The starting design is a nanobody set against the helices of a lysozyme inhibitor LprI-like N-terminal domain-containing protein from Gammaproteobacteria. Every structure and outcome here is a computed prediction, and none comes from an assay.

Target sequence: MMLKFVIYSALSFVISLVHASDMKMADNCTMSGSQADMTECAAQQHHKQKVILNNAFEEVLAIAKSKNQGFGPQIDNIQSSQNAWEQYAEQDCQLLMTWGGSIASMQYHLCMTEHYKQRQKSIQAYICHPALGPCTQ

Starting nanobody: QVQLVESGGGLVQPGGSLRLSCAASGFTFGDYAMNWYRQVPGQGLEWVTSILNTGSTIYADSVKGRFTVSRDNPKSTVSLQMNSLKPEDTGVYYCMAMGERRVTDKHWGQGTQVTVSS

A model of the two together, with the target as the first chain:
Amino acid sequence: MMLKFVIYSALSFVISLVHASDMKMADNCTMSGSQADMTECAAQQHHKQKVILNNAFEEVLAIAKSKNQGFGPQIDNIQSSQNAWEQYAEQDCQLLMTWGGSIASMQYHLCMTEHYKQRQKSIQAYICHPALGPCTQ
Amino acid sequence: QVQLVESGGGLVQPGGSLRLSCAASGFTFGDYAMNWYRQVPGQGLEWVTSILNTGSTIYADSVKGRFTVSRDNPKSTVSLQMNSLKPEDTGVYYCMAMGERRVTDKHWGQGTQVTVSS
């Protein structure tokens, strides 16, 4: 399989990453009803994104193990980066809870959901570099 | 020492039922979301369902309405009731505990085989 970017489209690259997990998540809740209902829906969305990121991260680790040529990011460093990022994201979203009120937990979950979505895209840099040819994720 | 042990797998005909169980030890069970995954022959791991520490449940489209996940926190167990089984449900089913704060805080079981065949 060619590793080169034959298409060169960043948009195509981004779309392909979401479908690589073999994961299908049902979205069965709506952000409506009581505050408790909306908070629970936000918690479900947060967990869904955590599962999606987990699957994508495991795929990135597997590709890194198979393609490591003695240079570029090492497995331990990829894992350390992920741990540091999650600590940052948790602390960042906990700031929203300092405003208090019945909405606080929902706001925390929505904050974490967005961090997880962005991280799913950014971890591709660990296995996608011009030195390795085009990215096929 | 963290341990997750699945049981209840087996061979069943299409339309049949099975109940999987996962016994957990070595961590505070009530602080973890519990997940079921399956390894389908020729494919990667597929997420099946989750049950949050609040008891809230989430299902993949392919199993919704047929599968029911539940947890018993005092007994540190999670169960998966699988009804109306189809050949495409065949695979190795894994229980996975995931910490609420980090995706890297996760523990896997050894898996149990489910085979749906006429």

Residues are numbered sequentially along each chain, without an antibody numbering scheme. The binder's CDR2 lies along target E40, A43, Q44 and H47, while CDR3 spans target K50, N54, E86 and E90. The framework helps too: binder Y37 hydrogen-bonds to target N55, and binder W47 rests against target M25 and V51. Each step changes the incumbent, the best design so far, and is compared with it.

## Step 1: Positions 54 and 59

Problem: If the binder takes T to V at position 54 and Y to R at position 59, does binding suffer?

Solution: No, it is predicted to hold steady, and the incumbent stays. Valine lacks the hydroxyl that bonds to target E40. Meanwhile R59, replacing a tyrosine that only grazes the target, gains a backbone hydrogen bond with target A26 and a salt bridge to D27. The loss and gains may cancel.

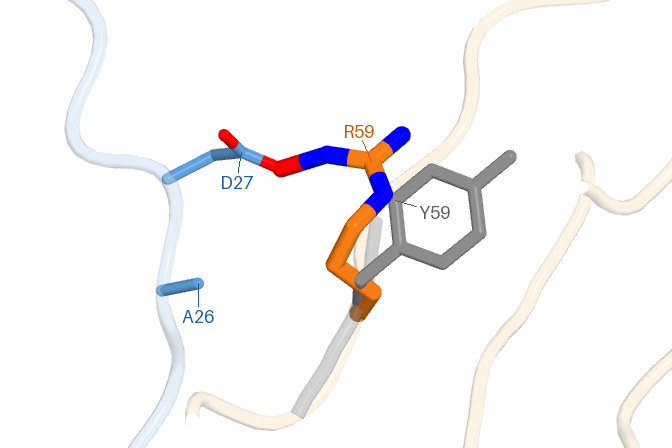
Y to R at position 59 near target A26 and D27, with the old side chain gray, the new one orange and target residues blue. Dashes in these pictures mark polar contacts in a single prediction; only those that persist from model to model count as bonds in the text.

## Step 2: Positions 56 and 102

Problem: Would S to R at position 56, with R to Y at position 102, disrupt binding?

Solution: Yes, the predicted disruption is severe, and no reliable pose emerges. Binder S56 hydrogen-bonds to target E40 and Q44, and R102 lies against target E86. Arginine may be too long for the serine's spot, but either change could be responsible.

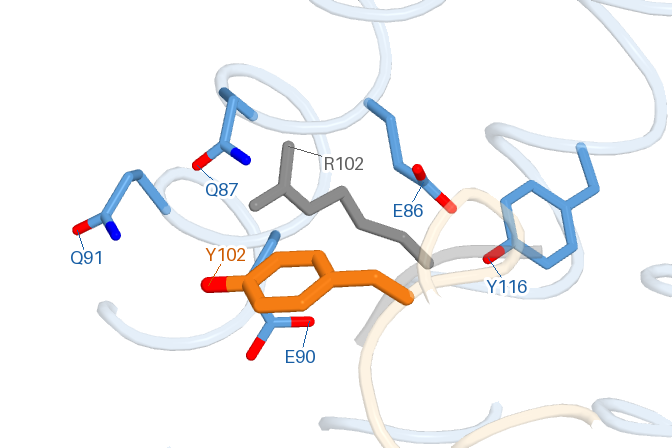
R to Y at position 102, with target E86, Q87 and E90.

## Step 3: Positions 56 and 101

Problem: Is S to D at position 56, with R to K at position 101, positive, negative or null for affinity?

Solution: Most likely negative, by prediction, and the pose is uncertain. Aspartate would put a negative charge beside target E40, where serine offers a neutral hydroxyl. That seems the likelier problem, since lysine keeps a positive charge near target E90, though neither change is tried alone.

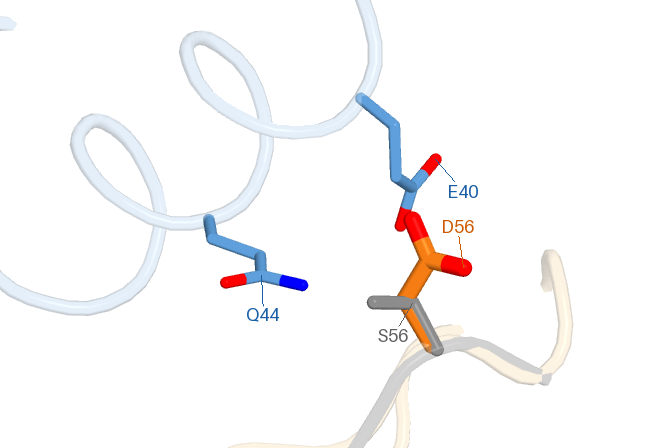
S to D at position 56, with target E40 and Q44.

## Step 4: Positions 50 and 52

Problem: Would a variant with S to F at position 50 and L to Y at position 52 outcompete the incumbent?

Solution: No, it is predicted to lose, and it cannot be placed with confidence. Binder S50 hydrogen-bonds to target H47, while L52 nestles against target A43 and H47. Two aromatic rings may crowd that histidine, and phenylalanine cannot replace the serine's bond.

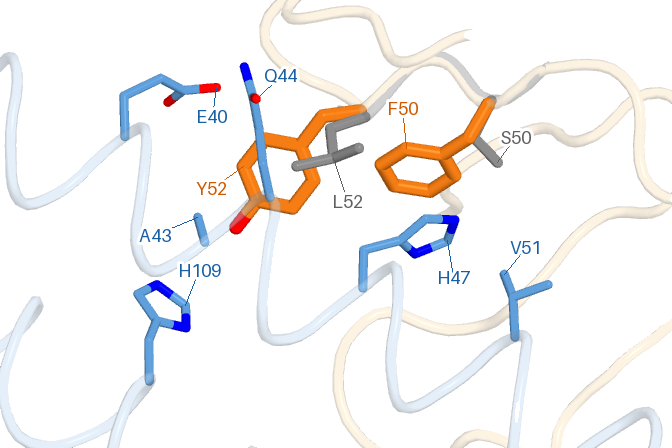
S to F at position 50 and L to Y at position 52, with target A43, H47 and V51.

## Step 5: Position 100

Problem: Does E to K at position 100 make a stronger or weaker binder?

Solution: Neither; predicted binding is comparable, and the incumbent stays. The pose shifts, but both residues hydrogen-bond to target K50 through their backbone. A bond that does not use the side chain could explain why reversing the charge matters so little.

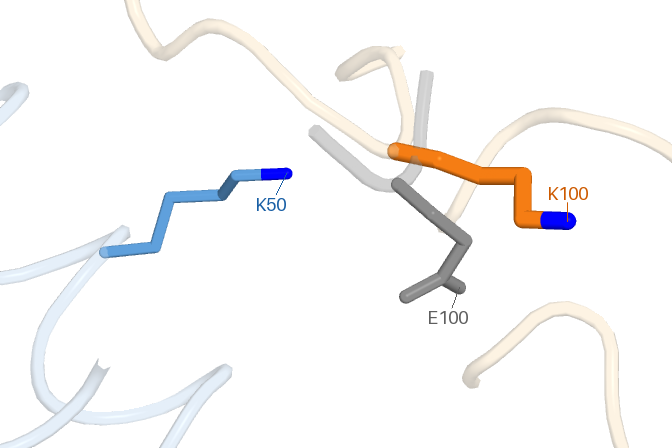
E to K at position 100, with target K50.

## Step 6: Positions 50 and 99

Problem: Is S to T at position 50, with G to L at position 99, neutral for binding?

Solution: No, it is predicted to be highly detrimental, with no dependable pose. Threonine keeps a hydroxyl but adds a methyl beside target H47. Leucine adds bulk and restricts the backbone where glycine bonds to target K50. Either spot may be short of room.

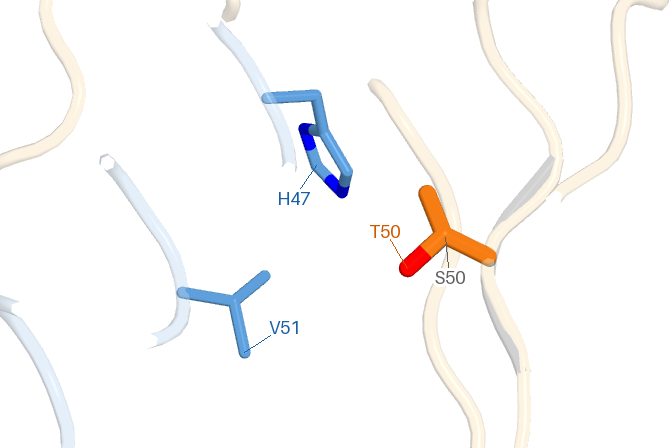
S to T at position 50, with target H47 and V51.

## Step 7: Positions 59 and 101

Problem: With Y to K at position 59 and R to D at position 101, would binding suffer?

Solution: Yes, it is predicted to suffer, and the pose is unresolved. Binder R101 lies against target E90, so aspartate could bring repulsion. Position 59 makes little contact and accepts arginine in step 1, which points tentatively to the aspartate.

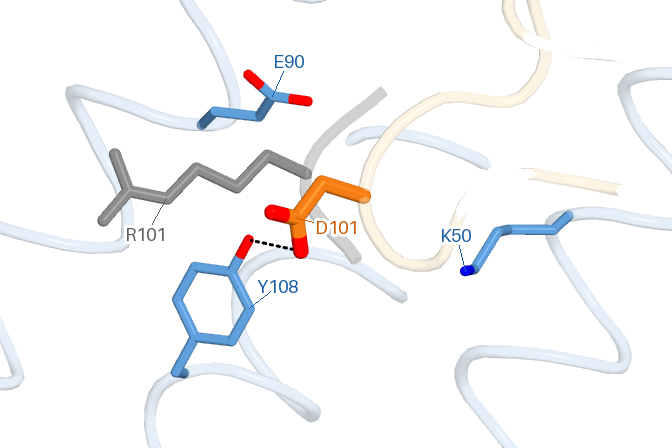
R to D at position 101, with target K50, E90 and Y108.

## Step 8: Positions 102 and 106

Problem: Would R to Y at position 102, with K to H at position 106, disrupt binding?

Solution: Yes, predicted binding weakens. Binder Y102 keeps contact with target E86 and adds a hydrogen bond to Q87. Binder H106 still bonds to target N54, but the lysine's packing there and its salt bridge to target E58 are gone. Losing that charge pair may outweigh the gains.

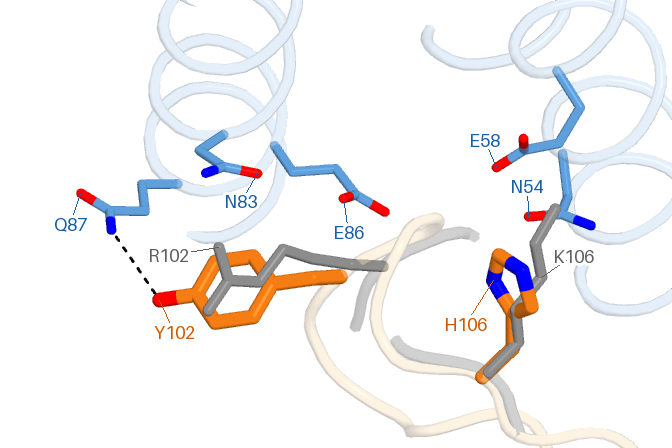
R to Y at position 102 and K to H at position 106, with target N54, E58, E86 and Q87.

## Step 9: Positions 52 and 98

Problem: How does L to M at position 52, with M to N at position 98, rate for affinity: positive, negative or null?

Solution: Strongly negative, as computed, with no trustworthy pose. Binder M98 lies along target K50 and N54, a surface the shorter, polar asparagine may fail to cover. Methionine could also fit target A43 and H47 less snugly than leucine does.

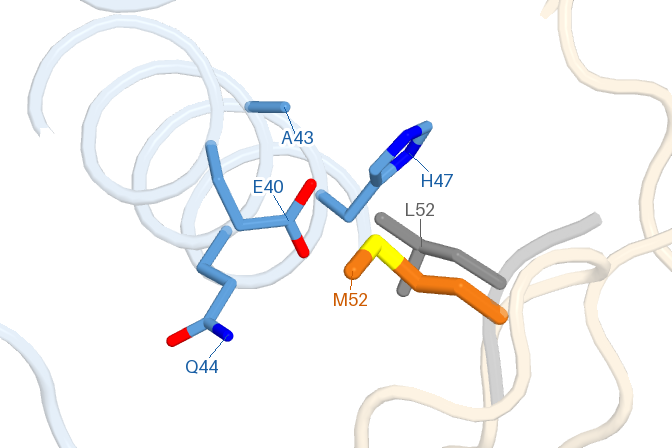
L to M at position 52, with target A43, Q44 and H47.

## Step 10: Positions 58 and 102

Problem: Would a variant with I to L at position 58 and R to W at position 102 outcompete the incumbent?

Solution: Yes, it is predicted to win, and it becomes the incumbent. Where arginine touches only target E86, W102 packs against target K50, L53, N54 and Y116 and hydrogen-bonds to E86 and Y116. Binder L58 keeps target Q44 and H47 but loses K48, and binder G99 and E100 lose their backbone bonds to target K50. Tryptophan's wider contact may drive the gain, though the two changes arrive together.

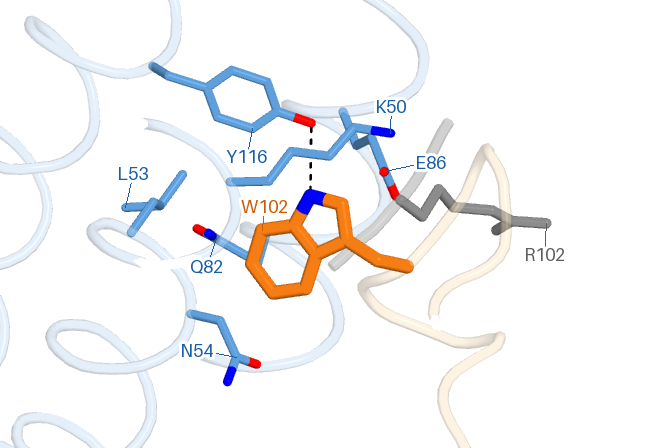
R to W at position 102, with target K50, L53, N54, E86 and Y116.

## Step 11: Position 102

Problem: Does W to H at position 102 give a stronger or weaker binder?

Solution: Weaker, the prediction says, so tryptophan stays. Histidine touches only target E86 and E90, giving up the hydrogen bonds and the patch around target L53 and Y116. The backbone bonds from binder G99 and E100 to target K50 return, but apparently do not compensate with histidine in place.

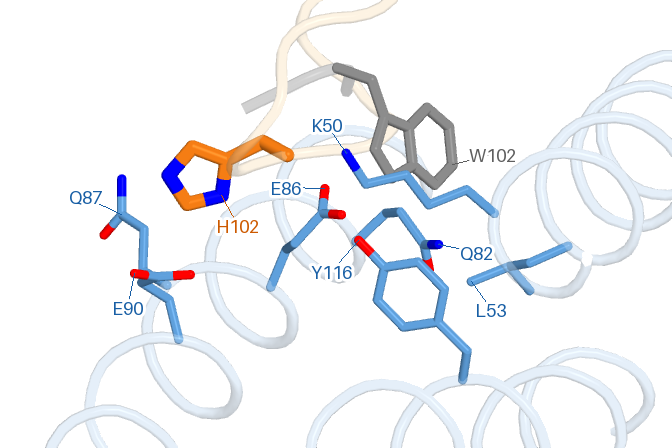
W to H at position 102, with target L53, E86, E90 and Y116.

## Step 12: Positions 58 and 101

Problem: Is L to I at position 58, with R to L at position 101, neutral for binding?

Solution: No, it is predicted to be beneficial, and both changes carry forward. The restored isoleucine touches target Q44 and H47, just as leucine does. Binder L101 still lies against target E86 and E90, but without the salt bridge arginine makes to E90 in the outgoing incumbent. Binder D61 and K64 gain contact with target A26 and D27. The contacts do not clearly explain the improvement.

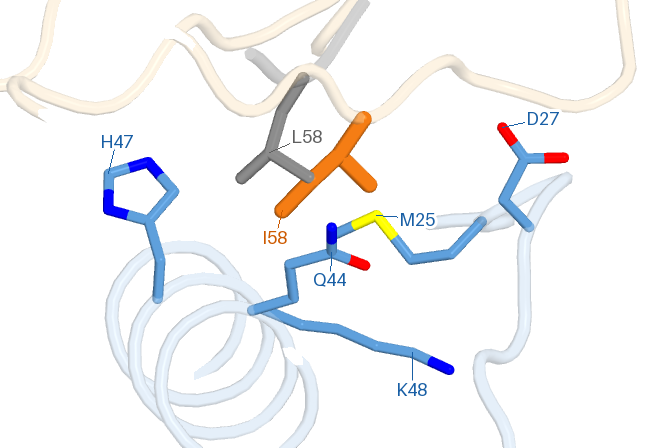
L to I at position 58, with target Q44, H47 and K48.

## Step 13: Positions 99 and 101

Problem: Given G to A at position 99 and L to E at position 101, would binding suffer?

Solution: Yes, heavily in the prediction, and no convincing pose remains. Glutamate would face target E86 and E90, inviting repulsion, as with aspartate in step 7. Binder G99 only brushes target K50 here, but alanine could still constrain the loop.

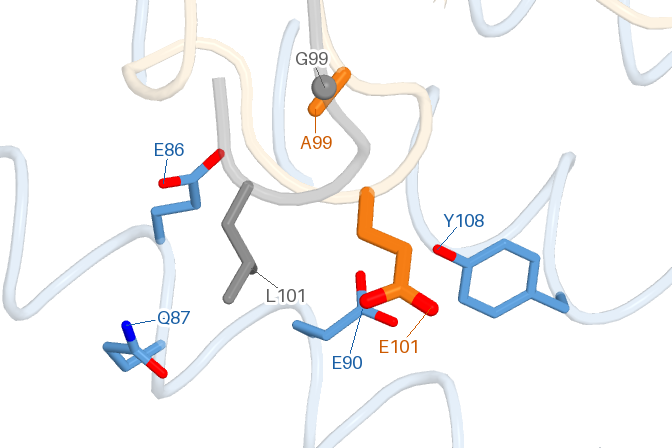
G to A at position 99 and L to E at position 101, with target E86, Q87 and E90.

## Step 14: Position 102

Problem: Would W to G at position 102 disrupt binding?

Solution: No, it enhances predicted binding, and this variant becomes the incumbent. Glycine hardly reaches target K50, E86 and Y116, yet binder G99 and E100 regain their backbone bonds to K50, and binder L101 adds contact with target Q87. Histidine restores the same bonds in step 11 and loses, so they cannot be the whole explanation. Perhaps glycine's flexibility lets the loop settle in a way histidine does not allow.

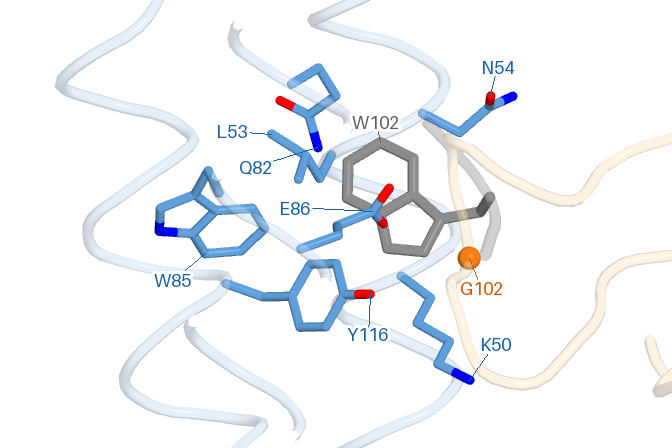
W to G at position 102, with target K50, E86 and Y116.

## Step 15: Position 50

Problem: Is S to K at position 50 positive, negative or null for affinity?

Solution: Very negative, according to the prediction, and the pose becomes unreliable. This time the serine is changed alone. A long, charged lysine probably cannot fit where the small hydroxyl bonds to target H47, a reading consistent with steps 4 and 6.

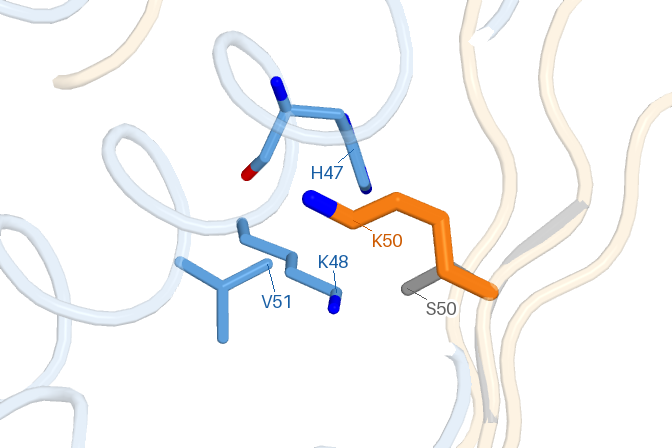
S to K at position 50, with target H47, K48 and V51.

## Step 16: Positions 59 and 104

Problem: Would a variant with Y to N at position 59 and T to L at position 104 outcompete the incumbent?

Solution: No, it is expected to lose. Binder L104 packs against target F57, Q82 and N83 but forfeits threonine's hydrogen bonds to E86. Binder N59 lacks the backbone bonds that Y59 by now makes to target A26 and D27. The pose shifts, and extra packing seems a poor trade for the lost bonds.

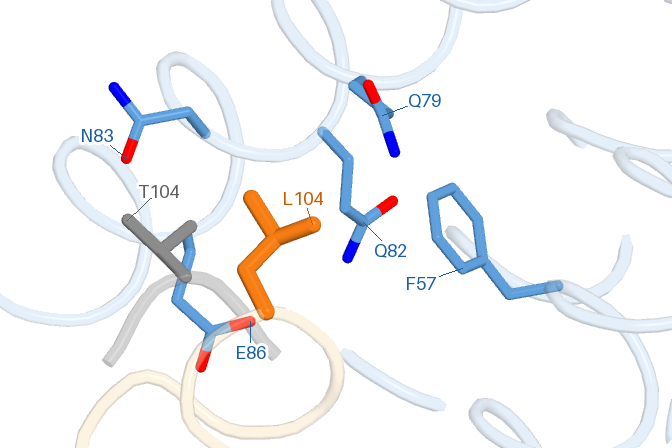
T to L at position 104, with target F57, Q82, N83 and E86.

## What this target wants

The best design comes from step 14, with a confident modelled interface and far better predicted binding than the start. Just two changes remain: R to L at position 101 and R to G at position 102.

Final nanobody: QVQLVESGGGLVQPGGSLRLSCAASGFTFGDYAMNWYRQVPGQGLEWVTSILNTGSTIYADSVKGRFTVSRDNPKSTVSLQMNSLKPEDTGVYYCMAMGELGVTDKHWGQGTQVTVSS

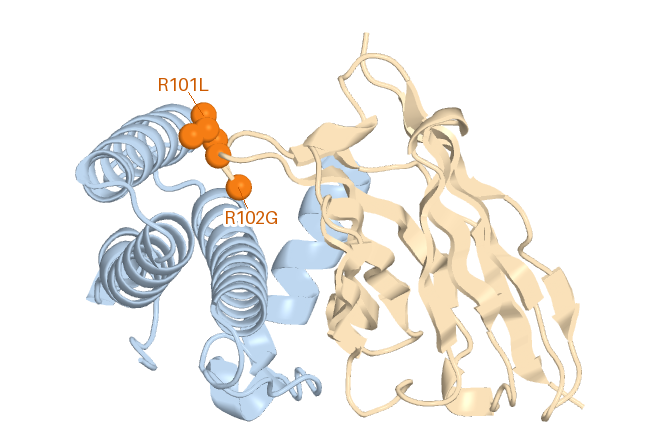
The final complex, target pale blue and binder pale orange, with the changed positions 101 and 102 as orange spheres.

Along the helix carrying target E40 and H47, the predictions favor small hydroxyl side chains at binder positions 50 and 56, with aliphatic packing from L52 and I58. Binder N35, Y37 and W47 supply contacts that are never varied, while Y59, D61 and K64 hold the target loop from K24 to D27.

In CDR3, they favor M98 against target K50 and N54, glycine at 99, and hydrophobic L101 and V103. Position 102 does best as glycine, followed in that comparison by tryptophan, so more side-chain contact is not always better. Binder T104 offers a hydroxyl to target E86, and K106 a positive charge to target E58. Position 100 tolerates either charge in the starting design.

The predictions argue most directly against lysine at binder position 50 and histidine at 102. Paired changes also counsel against acids at 56 or 101, added bulk at 50, 56 or 99, and giving up the polar bonds at 104 and 106.